Side-chain swaps in an antibody Fv against TsaE

The starting design was an antibody Fv of 227 residues, modelled against a patch of loops and helices on the tRNA threonylcarbamoyladenosine biosynthesis protein TsaE from Bacteroidota. All structures and binding changes described here were computed, and none was measured at the bench.

Target sequence: MQIEIKKLETIQPAAREFIDQMGDRTVFAFYGGMGAGKTTFIKAVCKELGVTETVASPTFAIINEYKGGNGEPIYHFDFYRIHKLEEVFDFGYEDYLYSGHTCFIEWPELVEQILPENTVKLSIRETGDGSRIIESIS

Starting design: VH: QITLKESGPTLVKPTQTLTLTCTVSGFSLTSYGVNWIRQPPGKALEWLGVIYSKDIKFYNAAFMSRLTITKDNSKNQVVLTMNNMDPVDTATYYCARKGDDTVPYVFGYWGQGTLVTVSS VL: DIQMTQSPSSLSASVGDRVTITCKASQDIYEFLAWYQQKPGKAPKLLIYDATSLQTGVPDRFSGSGYGTDFTFTISSLQPEDIATYFCQQGLTLPPTFGQGTKLEIK

Predicted starting complex, target first:
Amino acid sequence: MQIEIKKLETIQPAAREFIDQMGDRTVFAFYGGMGAGKTTFIKAVCKELGVTETVASPTFAIINEYKGGNGEPIYHFDFYRIHKLEEVFDFGYEDYLYSGHTCFIEWPELVEQILPENTVKLSIRETGDGSRIIESIS
Amino acid sequence: QITLKESGPTLVKPTQTLTLTCTVSGFSLTSYGVNWIRQPPGKALEWLGVIYSKDIKFYNAAFMSRLTITKDNSKNQVVLTMNNMDPVDTATYYCARKGDDTVPYVFGYWGQGTLVTVSS
Amino acid sequence: DIQMTQSPSSLSASVGDRVTITCKASQDIYEFLAWYQQKPGKAPKLLIYDATSLQTGVPDRFSGSGYGTDFTFTISSLQPEDIATYFCQQGLTLPPTFGQGTKLEIK
Repeated sequence: MQIEIKKLETIQPAAREFIDQMGDRTVFAFYGGMGAGKTTFIKAVCKELGVTETVASPTFAIINEYKGGNGEPIYHFDFYRIHKLEEVFDFGYEDYLYSGHTCFIEWPELVEQILPENTVKLSIRETGDGSRIIESIS
Repeated sequence: QITLKESGPTLVKPTQTLTLTCTVSGFSLTSYGVNWIRQPPGKALEWLGVIYSKDIKFYNAAFMSRLTITKDNSKNQVVLTMNNMDPVDTATYYCARKGDDTVPYVFGYWGQGTLVTVSS
Repeated sequence: DIQMTQSPSSLSASVGDRVTITCKASQDIYEFLAWYQQKPGKAPKLLIYDATSLQTGVPDRFSGSGYGTDFTFTISSLQPEDIATYFCQQGLTLPPTFGQGTKLEIK
């Protein structure tokens, strides 16, 4: 998978392309540092999936749940502030990651050992001309 | 007060199995993972593995074929078992826990360590 | 595995000197870098986590900086009790990996 975002104005077309390429895969992990555009892109994808709620990084809550246009849940994780893996184990992370519902994961590096084997791993990076590239890394 | 203490044999012959026990105090094994980390003489520290609540454990791939970590929550004990010891496994072995404000793999609490020598 | 490379391997300085040690990660670890002090025969002591955050009880003459792959540890005014080996560690991914250490001595 490779998707280019030439400008922020073209983020919604890029989100549609991402959705077309998702197939039947449900767990998507977004690698990249602070300010790479992970949350911004996840917001755009959620909008294309019919989410009308405010999409924000769930940094303190670890997980937010949104309702998609088809009524199915979308799970949005942010592990940036994870201090204790017991919190992840205690809330039953498996019930979300193995649910068959769409999962978007920010900061997957911190919990890579718990990701499903079939997780789609994506990097987002800024290029020299200011555009962003989202591409598969495994 | 949070403490960890390693105990077990200090001398092991090649091919034998090493068993070390970490006894913890001041925190619950249902709330925090316990890591095993070793330091060969004069060399860098090497992380061996961790055991968490619900018997969830992760091992360093370099050691996983001969490494087992178990625990007994009621005894506040974590046990490292390492098969087929070799002289290159001579090291000081530590058990450790994450710091209060750190990410899970940064260690704020350490046992005193136990030197294990592997020789004939 | 992420390789951590420290520089220098050893260092001599006088009491009151500013001491600087560097650490380089083989790939981006963002801020997830820790610094430890280890005295002979003792367990490591955590000094700094998240590249810049001072562990509770650690004197403020110790500091860290950096982000990504290049990190710096500084002692602003060296004290006699600071004789030790110092090493960095990435805490981002398993296995967590450690630098080989910098041995610090007083002239």

Residues are numbered sequentially along each chain, without an antibody numbering scheme. The heavy chain covered the target's stretch from His83 to Phe89. Its CDR-H1 met Lys84, CDR-H2 lay over Leu85, Glu86 and Phe89, and CDR-H3 reached from His83 across to Gln113. The light chain sat alongside, with CDR-L1 around target Tyr80 and Trp107, and CDR-L3 on the helix carrying Glu109, Leu110 and Gln113. Each variant carried one swap made on the parent, meaning the best design up to that point.

With heavy Lys98Thr, the predicted interaction with the target suffered. In the parent, this CDR-H3 lysine lay along target His83 and Lys84 and gave a hydrogen bond to the His83 backbone. The variant could not be placed with confidence, so its contacts were unknown. Threonine is short and branches close to the backbone, and it may have lacked the reach to meet this loop.

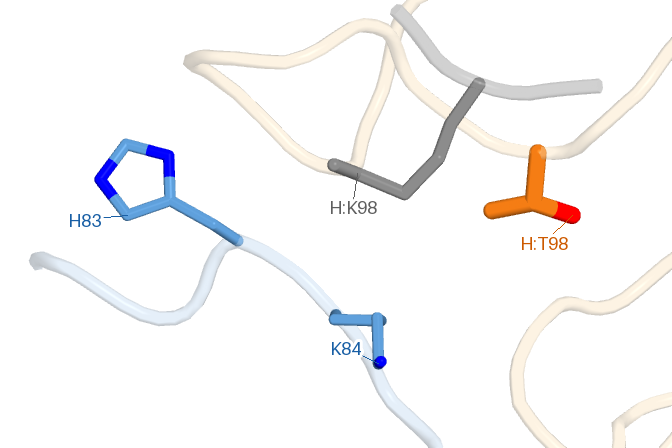
Heavy Lys98Thr overlaid on the parent's pose near target His83 and Lys84, with the old side chain gray, the new one orange and target residues blue. Only one of the repeated predictions is pictured each time, with dashes for its possible hydrogen bonds; the text goes by what most predictions agree on, which may be fewer bonds.

The model suggested that heavy Tyr105Asn hindered recognition of the target. The tyrosine, also in CDR-H3, rested against target Leu85 and hydrogen-bonded to Gln113. No reliable pose emerged with asparagine. An amide can still form hydrogen bonds, but this one was probably too small and polar to replace a ring spanning two helices.

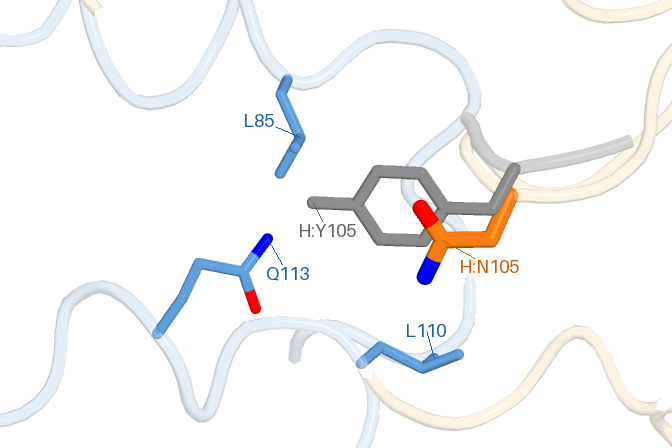
Heavy Tyr105Asn beside target Leu85, Leu110 and Gln113.

Owing to light Leu92His, the complex was predicted to weaken. The CDR-L3 leucine had nestled against target Glu109 and Leu110, whereas the histidine variant's position remained uncertain. A flat, polar imidazole was likely a poor substitute in a leucine-to-leucine contact.

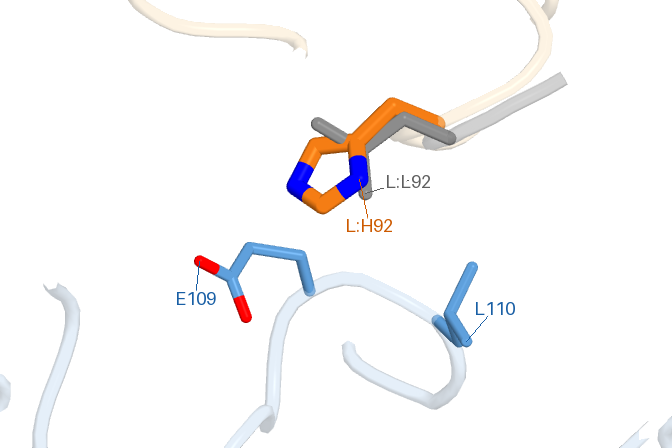
Light Leu92His with target Glu109 and Leu110.

After heavy Phe58Thr, modelled binding moved downward from the parent. This CDR-H2 phenylalanine touched both target Phe89 and Gln113. The variant gave no trustworthy arrangement to inspect, but threonine offers far less surface than a phenyl ring and may have left a gap there.

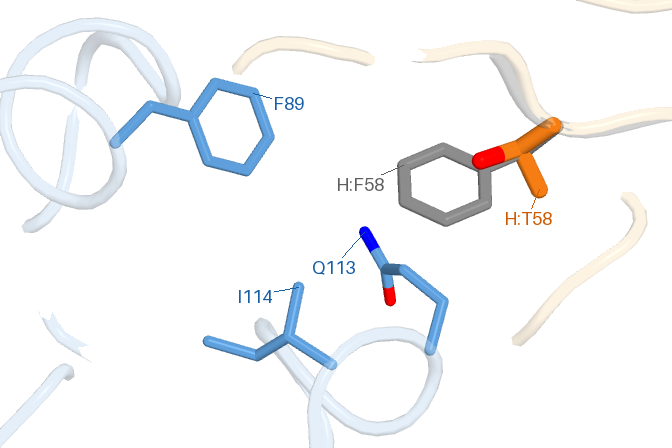
Heavy Phe58Thr laid onto the parent's pose, with target Phe89, Gln113 and Ile114.

The predicted affinity conferred by heavy Tyr52Leu about equalled that of the parent. Tyrosine in this CDR-H2 position covered target Leu85, Glu86 and Phe89. Leucine kept the first two and lost Phe89, while heavy Pro104 picked up a contact with target Lys84. A smaller hydrophobic side chain seemed sufficient, but it brought no advantage and the tyrosine stayed.

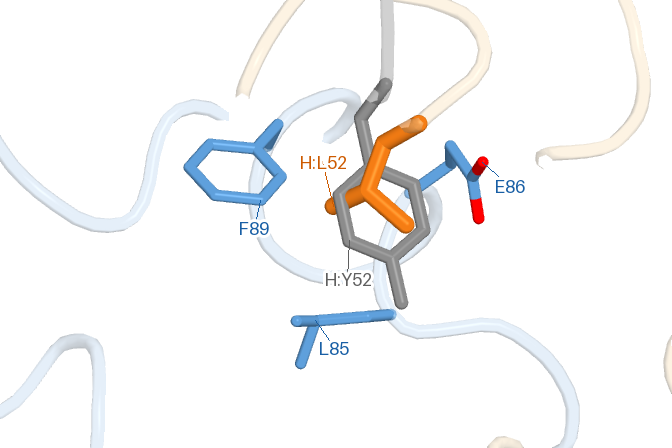
Heavy Tyr52Leu facing target Leu85, Glu86 and Phe89.

The computed interaction between the target and the light Leu92Arg variant suffered. Since the leucine lay against target Glu109 as well as Leu110, one might have expected arginine to find a salt bridge. No dependable pose supported that idea. Nonpolar packing on Leu110 and the glutamate's methylenes was plausibly worth more than a nearby opposite charge.

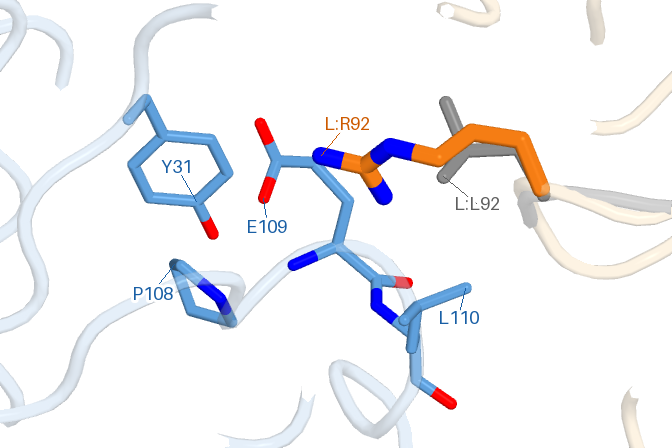
Light Leu92Arg superposed on the parent's pose, with target Tyr31, Pro108, Glu109 and Leu110.

Light Leu92Glu, the model suggested, hindered recognition. Again the leucine's fit against target Glu109 and Leu110 gave way to an uncertain placement. Repulsion from Glu109 could have contributed, but histidine, arginine and glutamate had all fared worse than leucine, so loss of a compact hydrophobic group was the simpler reading.

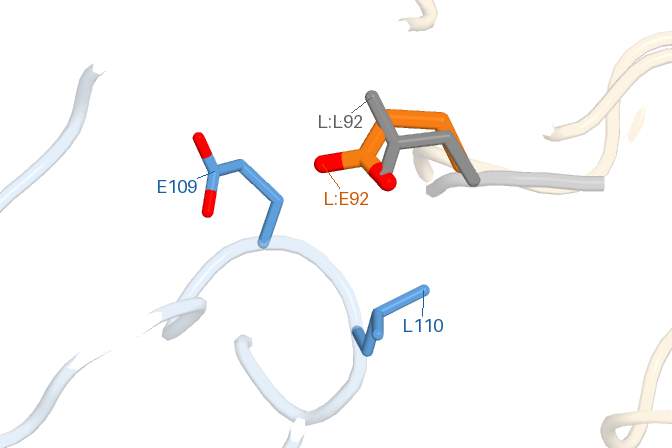
Light Leu92Glu overlaid on the parent's pose beside target Glu109 and Leu110.

With light Tyr30Ser, the modelled complex weakened. This CDR-L1 tyrosine spread over target Gly32, Gly33, Trp107 and Glu109, and hydrogen-bonded to the last of these. Glycines leave the backbone exposed, making a good shelf for an aromatic ring. The serine variant had no well-defined pose, and presumably could neither cover that shelf nor carry its hydroxyl as far as Glu109.

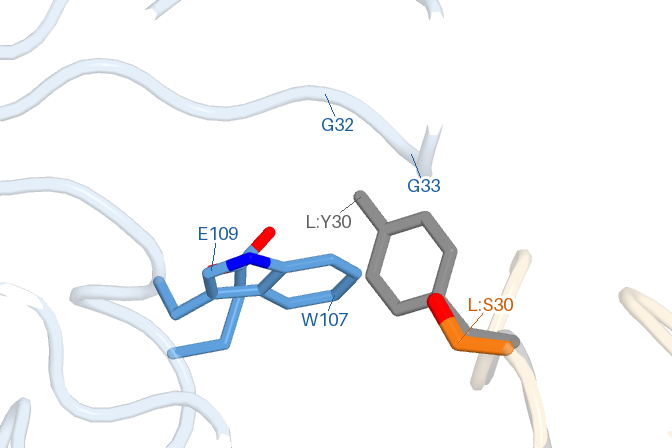
Light Tyr30Ser laid onto the parent's pose, with target Gly32, Gly33, Trp107 and Glu109.

Per the model, binding after heavy Lys98Leu moved upward. Leucine gave up the lysine's packing on target His83 and the hydrogen bond to its backbone, but stayed against Lys84. Its neighbours also changed partners: heavy Pro104 gained target Ile82 and heavy Tyr105 gained target Leu110, while both let go of Leu85.

The hydrogen bond thus appeared dispensable, and removing a positive charge beside target Lys84 may have helped. Threonine had removed that charge too, however, so leucine's longer nonpolar side chain probably mattered as well. This variant became the parent.

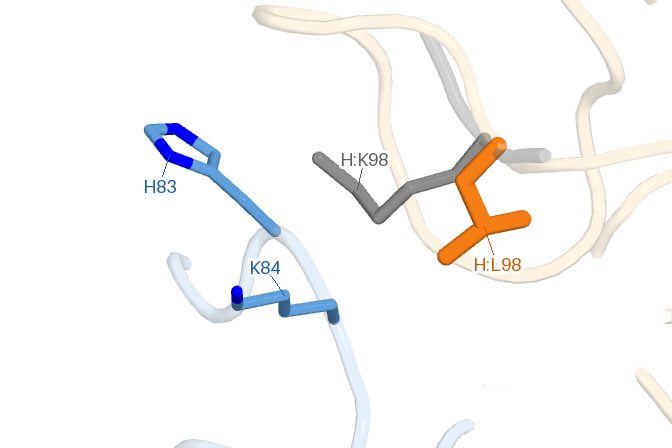
Heavy Lys98Leu next to target His83 and Lys84.

The affinity expected from heavy Ile56Met roughly matched the new parent's. Both residues touched target Phe89 from CDR-H2, and methionine also reached Ile114, while heavy Tyr52 gained a hydrogen bond to target Gln113. The added contacts did not explain the level result, and the isoleucine was kept.

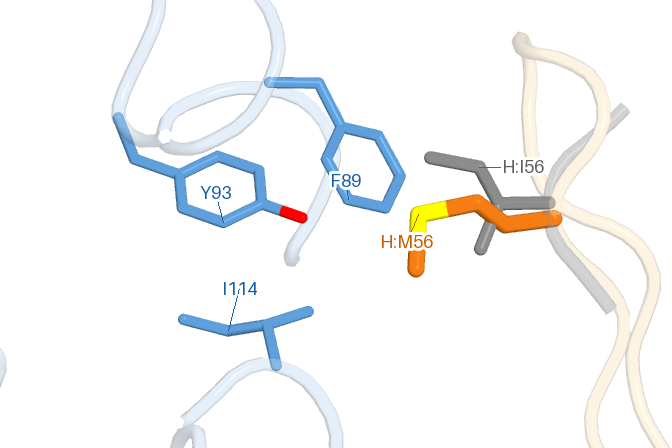
Heavy Ile56Met with target Phe89, Tyr93 and Ile114.

In the heavy Ser31Phe variant, the predicted interaction suffered badly. The CDR-H1 serine had hydrogen-bonded to target Lys84 through its backbone, which phenylalanine could in principle also do, so that contact alone did not account for the drop. The complex could not be modelled with any certainty. The bulky ring may have crowded the site or disturbed the loop presenting that backbone.

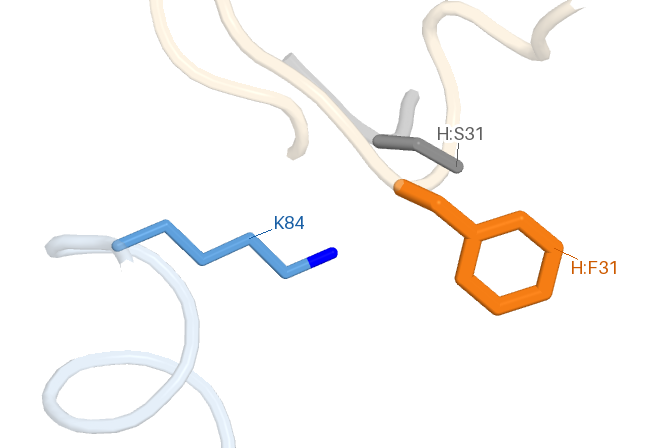
Heavy Ser31Phe near target Lys84.

The model indicated that heavy Tyr105Trp greatly hindered recognition. In the current parent, the tyrosine lay against target Leu110 and hydrogen-bonded to both the Leu110 backbone and Gln113. Tryptophan, which is wider and has no hydroxyl, yielded no credible pose. Taken with the asparagine result, this suggested a site suited to a ring of tyrosine's size with a polar tip.

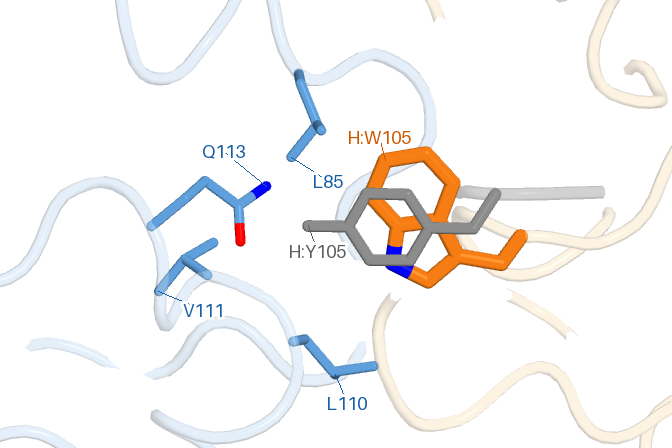
Heavy Tyr105Trp among target Leu85, Leu110, Val111 and Gln113.

Owing to heavy Val103Gly, the complex was predicted to strengthen greatly. The valine had only grazed target His83, and glycine made similarly slight contact with Ile82 and His83. Elsewhere in CDR-H3, heavy Asp101 came to rest against target His83 as heavy Pro104 lost its contact there. The glycine's own contacts could not explain so large a gain. More likely, removing a branched side chain freed the backbone and let the loop bring its aspartate to the histidine. The swap was carried forward with heavy Leu98.

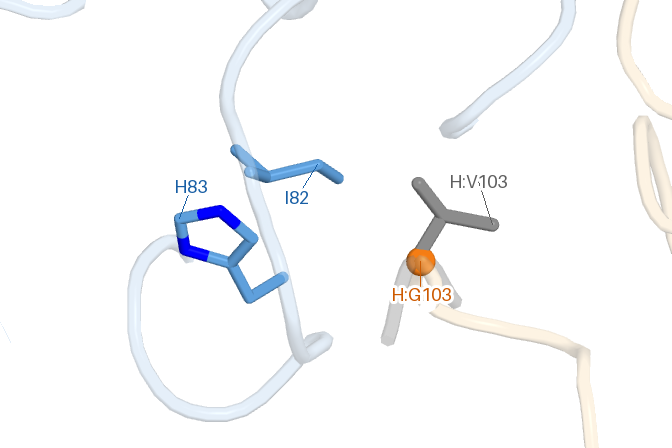
Heavy Val103Gly beside target Ile82 and His83.

After heavy Tyr52Phe, computed binding moved neither up nor down to speak of. The ring still covered target Leu85, Glu86 and Phe89. Heavy Phe58 and Tyr105 both gained contact with target Leu85, and target Gln113 traded its hydrogen bond with heavy Tyr105 for one with the backbone of light Leu94. As the leucine variant had implied, the hydroxyl at heavy 52 seemed to add little. The parent was retained.

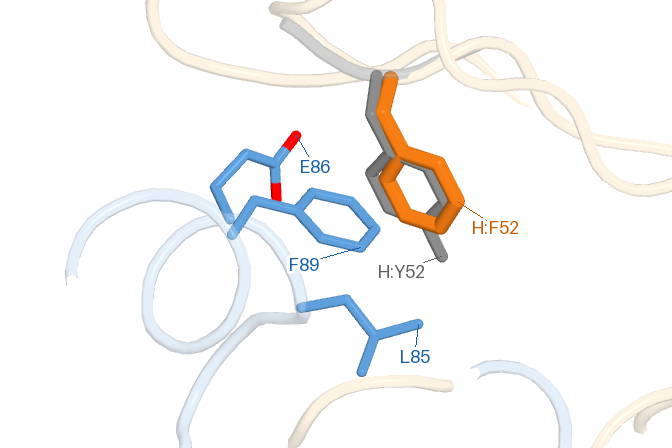
Heavy Tyr52Phe with target Leu85, Glu86 and Phe89.

The predicted affinity conferred by heavy Tyr32Asp exceeded that of the parent. The CDR-H1 tyrosine had simply leaned on target Lys84, whereas aspartate formed a salt bridge with it. Heavy Pro104 also regained target His83, and heavy Tyr105 regained Leu85. Pairing the lysine's charge while heavy Leu98 packed alongside probably suited a residue that has a charged tip on a nonpolar stem. This variant became the parent.

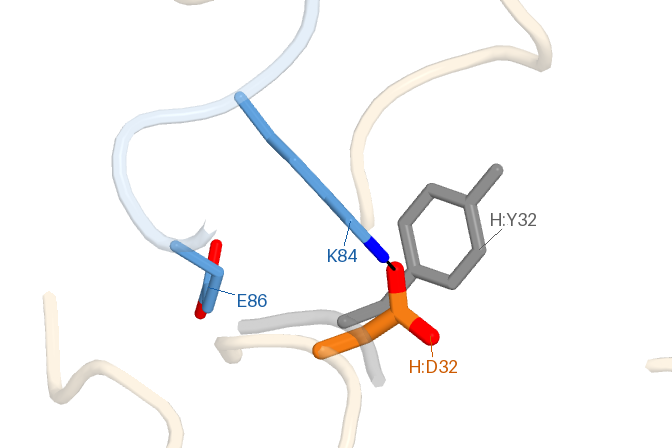
Heavy Tyr32Asp near target Lys84 and Glu86.

The modelled interaction between the target and the heavy Ile56Thr variant was essentially unaffected. Threonine touched target Phe89 as isoleucine had, although heavy Tyr105 lost its contact with target Leu85. With methionine also neutral, this position appeared tolerant of moderate changes in size and polarity. The swap was not kept.

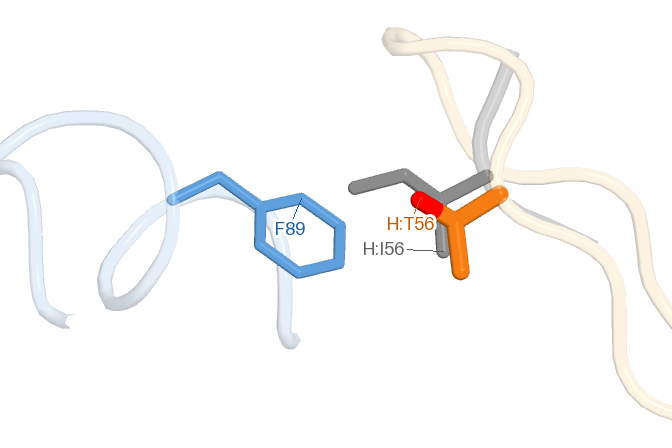
Heavy Ile56Thr beside target Phe89.

The best design overall was heavy Tyr32Asp + Lys98Leu + Val103Gly, with the light chain unchanged. It was predicted to bind far better than the start, and its interface was modelled with confidence.

Final design: VH: QITLKESGPTLVKPTQTLTLTCTVSGFSLTSDGVNWIRQPPGKALEWLGVIYSKDIKFYNAAFMSRLTITKDNSKNQVVLTMNNMDPVDTATYYCARLGDDTGPYVFGYWGQGTLVTVSS VL: DIQMTQSPSSLSASVGDRVTITCKASQDIYEFLAWYQQKPGKAPKLLIYDATSLQTGVPDRFSGSGYGTDFTFTISSLQPEDIATYFCQQGLTLPPTFGQGTKLEIK

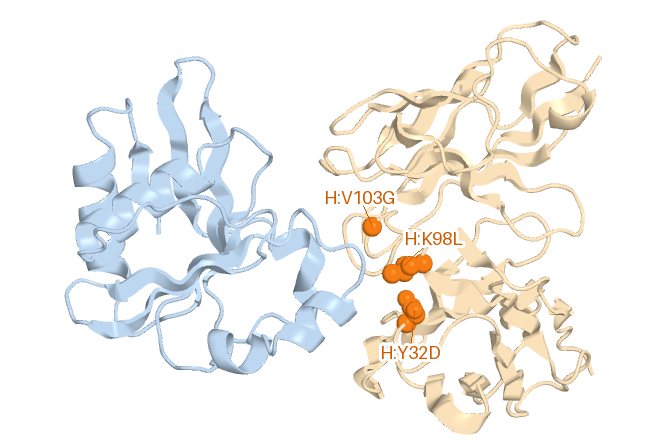
The whole final complex, with the target pale blue, the binder pale orange and the side chains that differ from the start as orange spheres.

Taken together, the predictions favored a close chemical match to the target's Ile82 to Lys84 loop. That meant an acid at heavy 32 to pair with Lys84, a leucine at heavy 98 to pack against it, and a glycine at heavy 103, with heavy Asp101 hydrogen-bonding to target His83 in the final model. Across the rest of the site, they favored tyrosine at heavy 105 between target Leu85, Leu110 and Gln113, phenylalanine at heavy 58 against Gln113, tyrosine at light 30 over the target's glycine pair and Trp107, and a nonpolar leucine at light 92 against Glu109 and Leu110. Heavy 52 accepted other hydrophobic residues, and heavy 56 was similarly forgiving. The predictions argued against replacing the rings at heavy 58, heavy 105 or light 30 with small polar residues, shortening heavy 98 to threonine, or putting polar or charged groups at light 92, and most strongly against adding bulk at heavy 31 or heavy 105.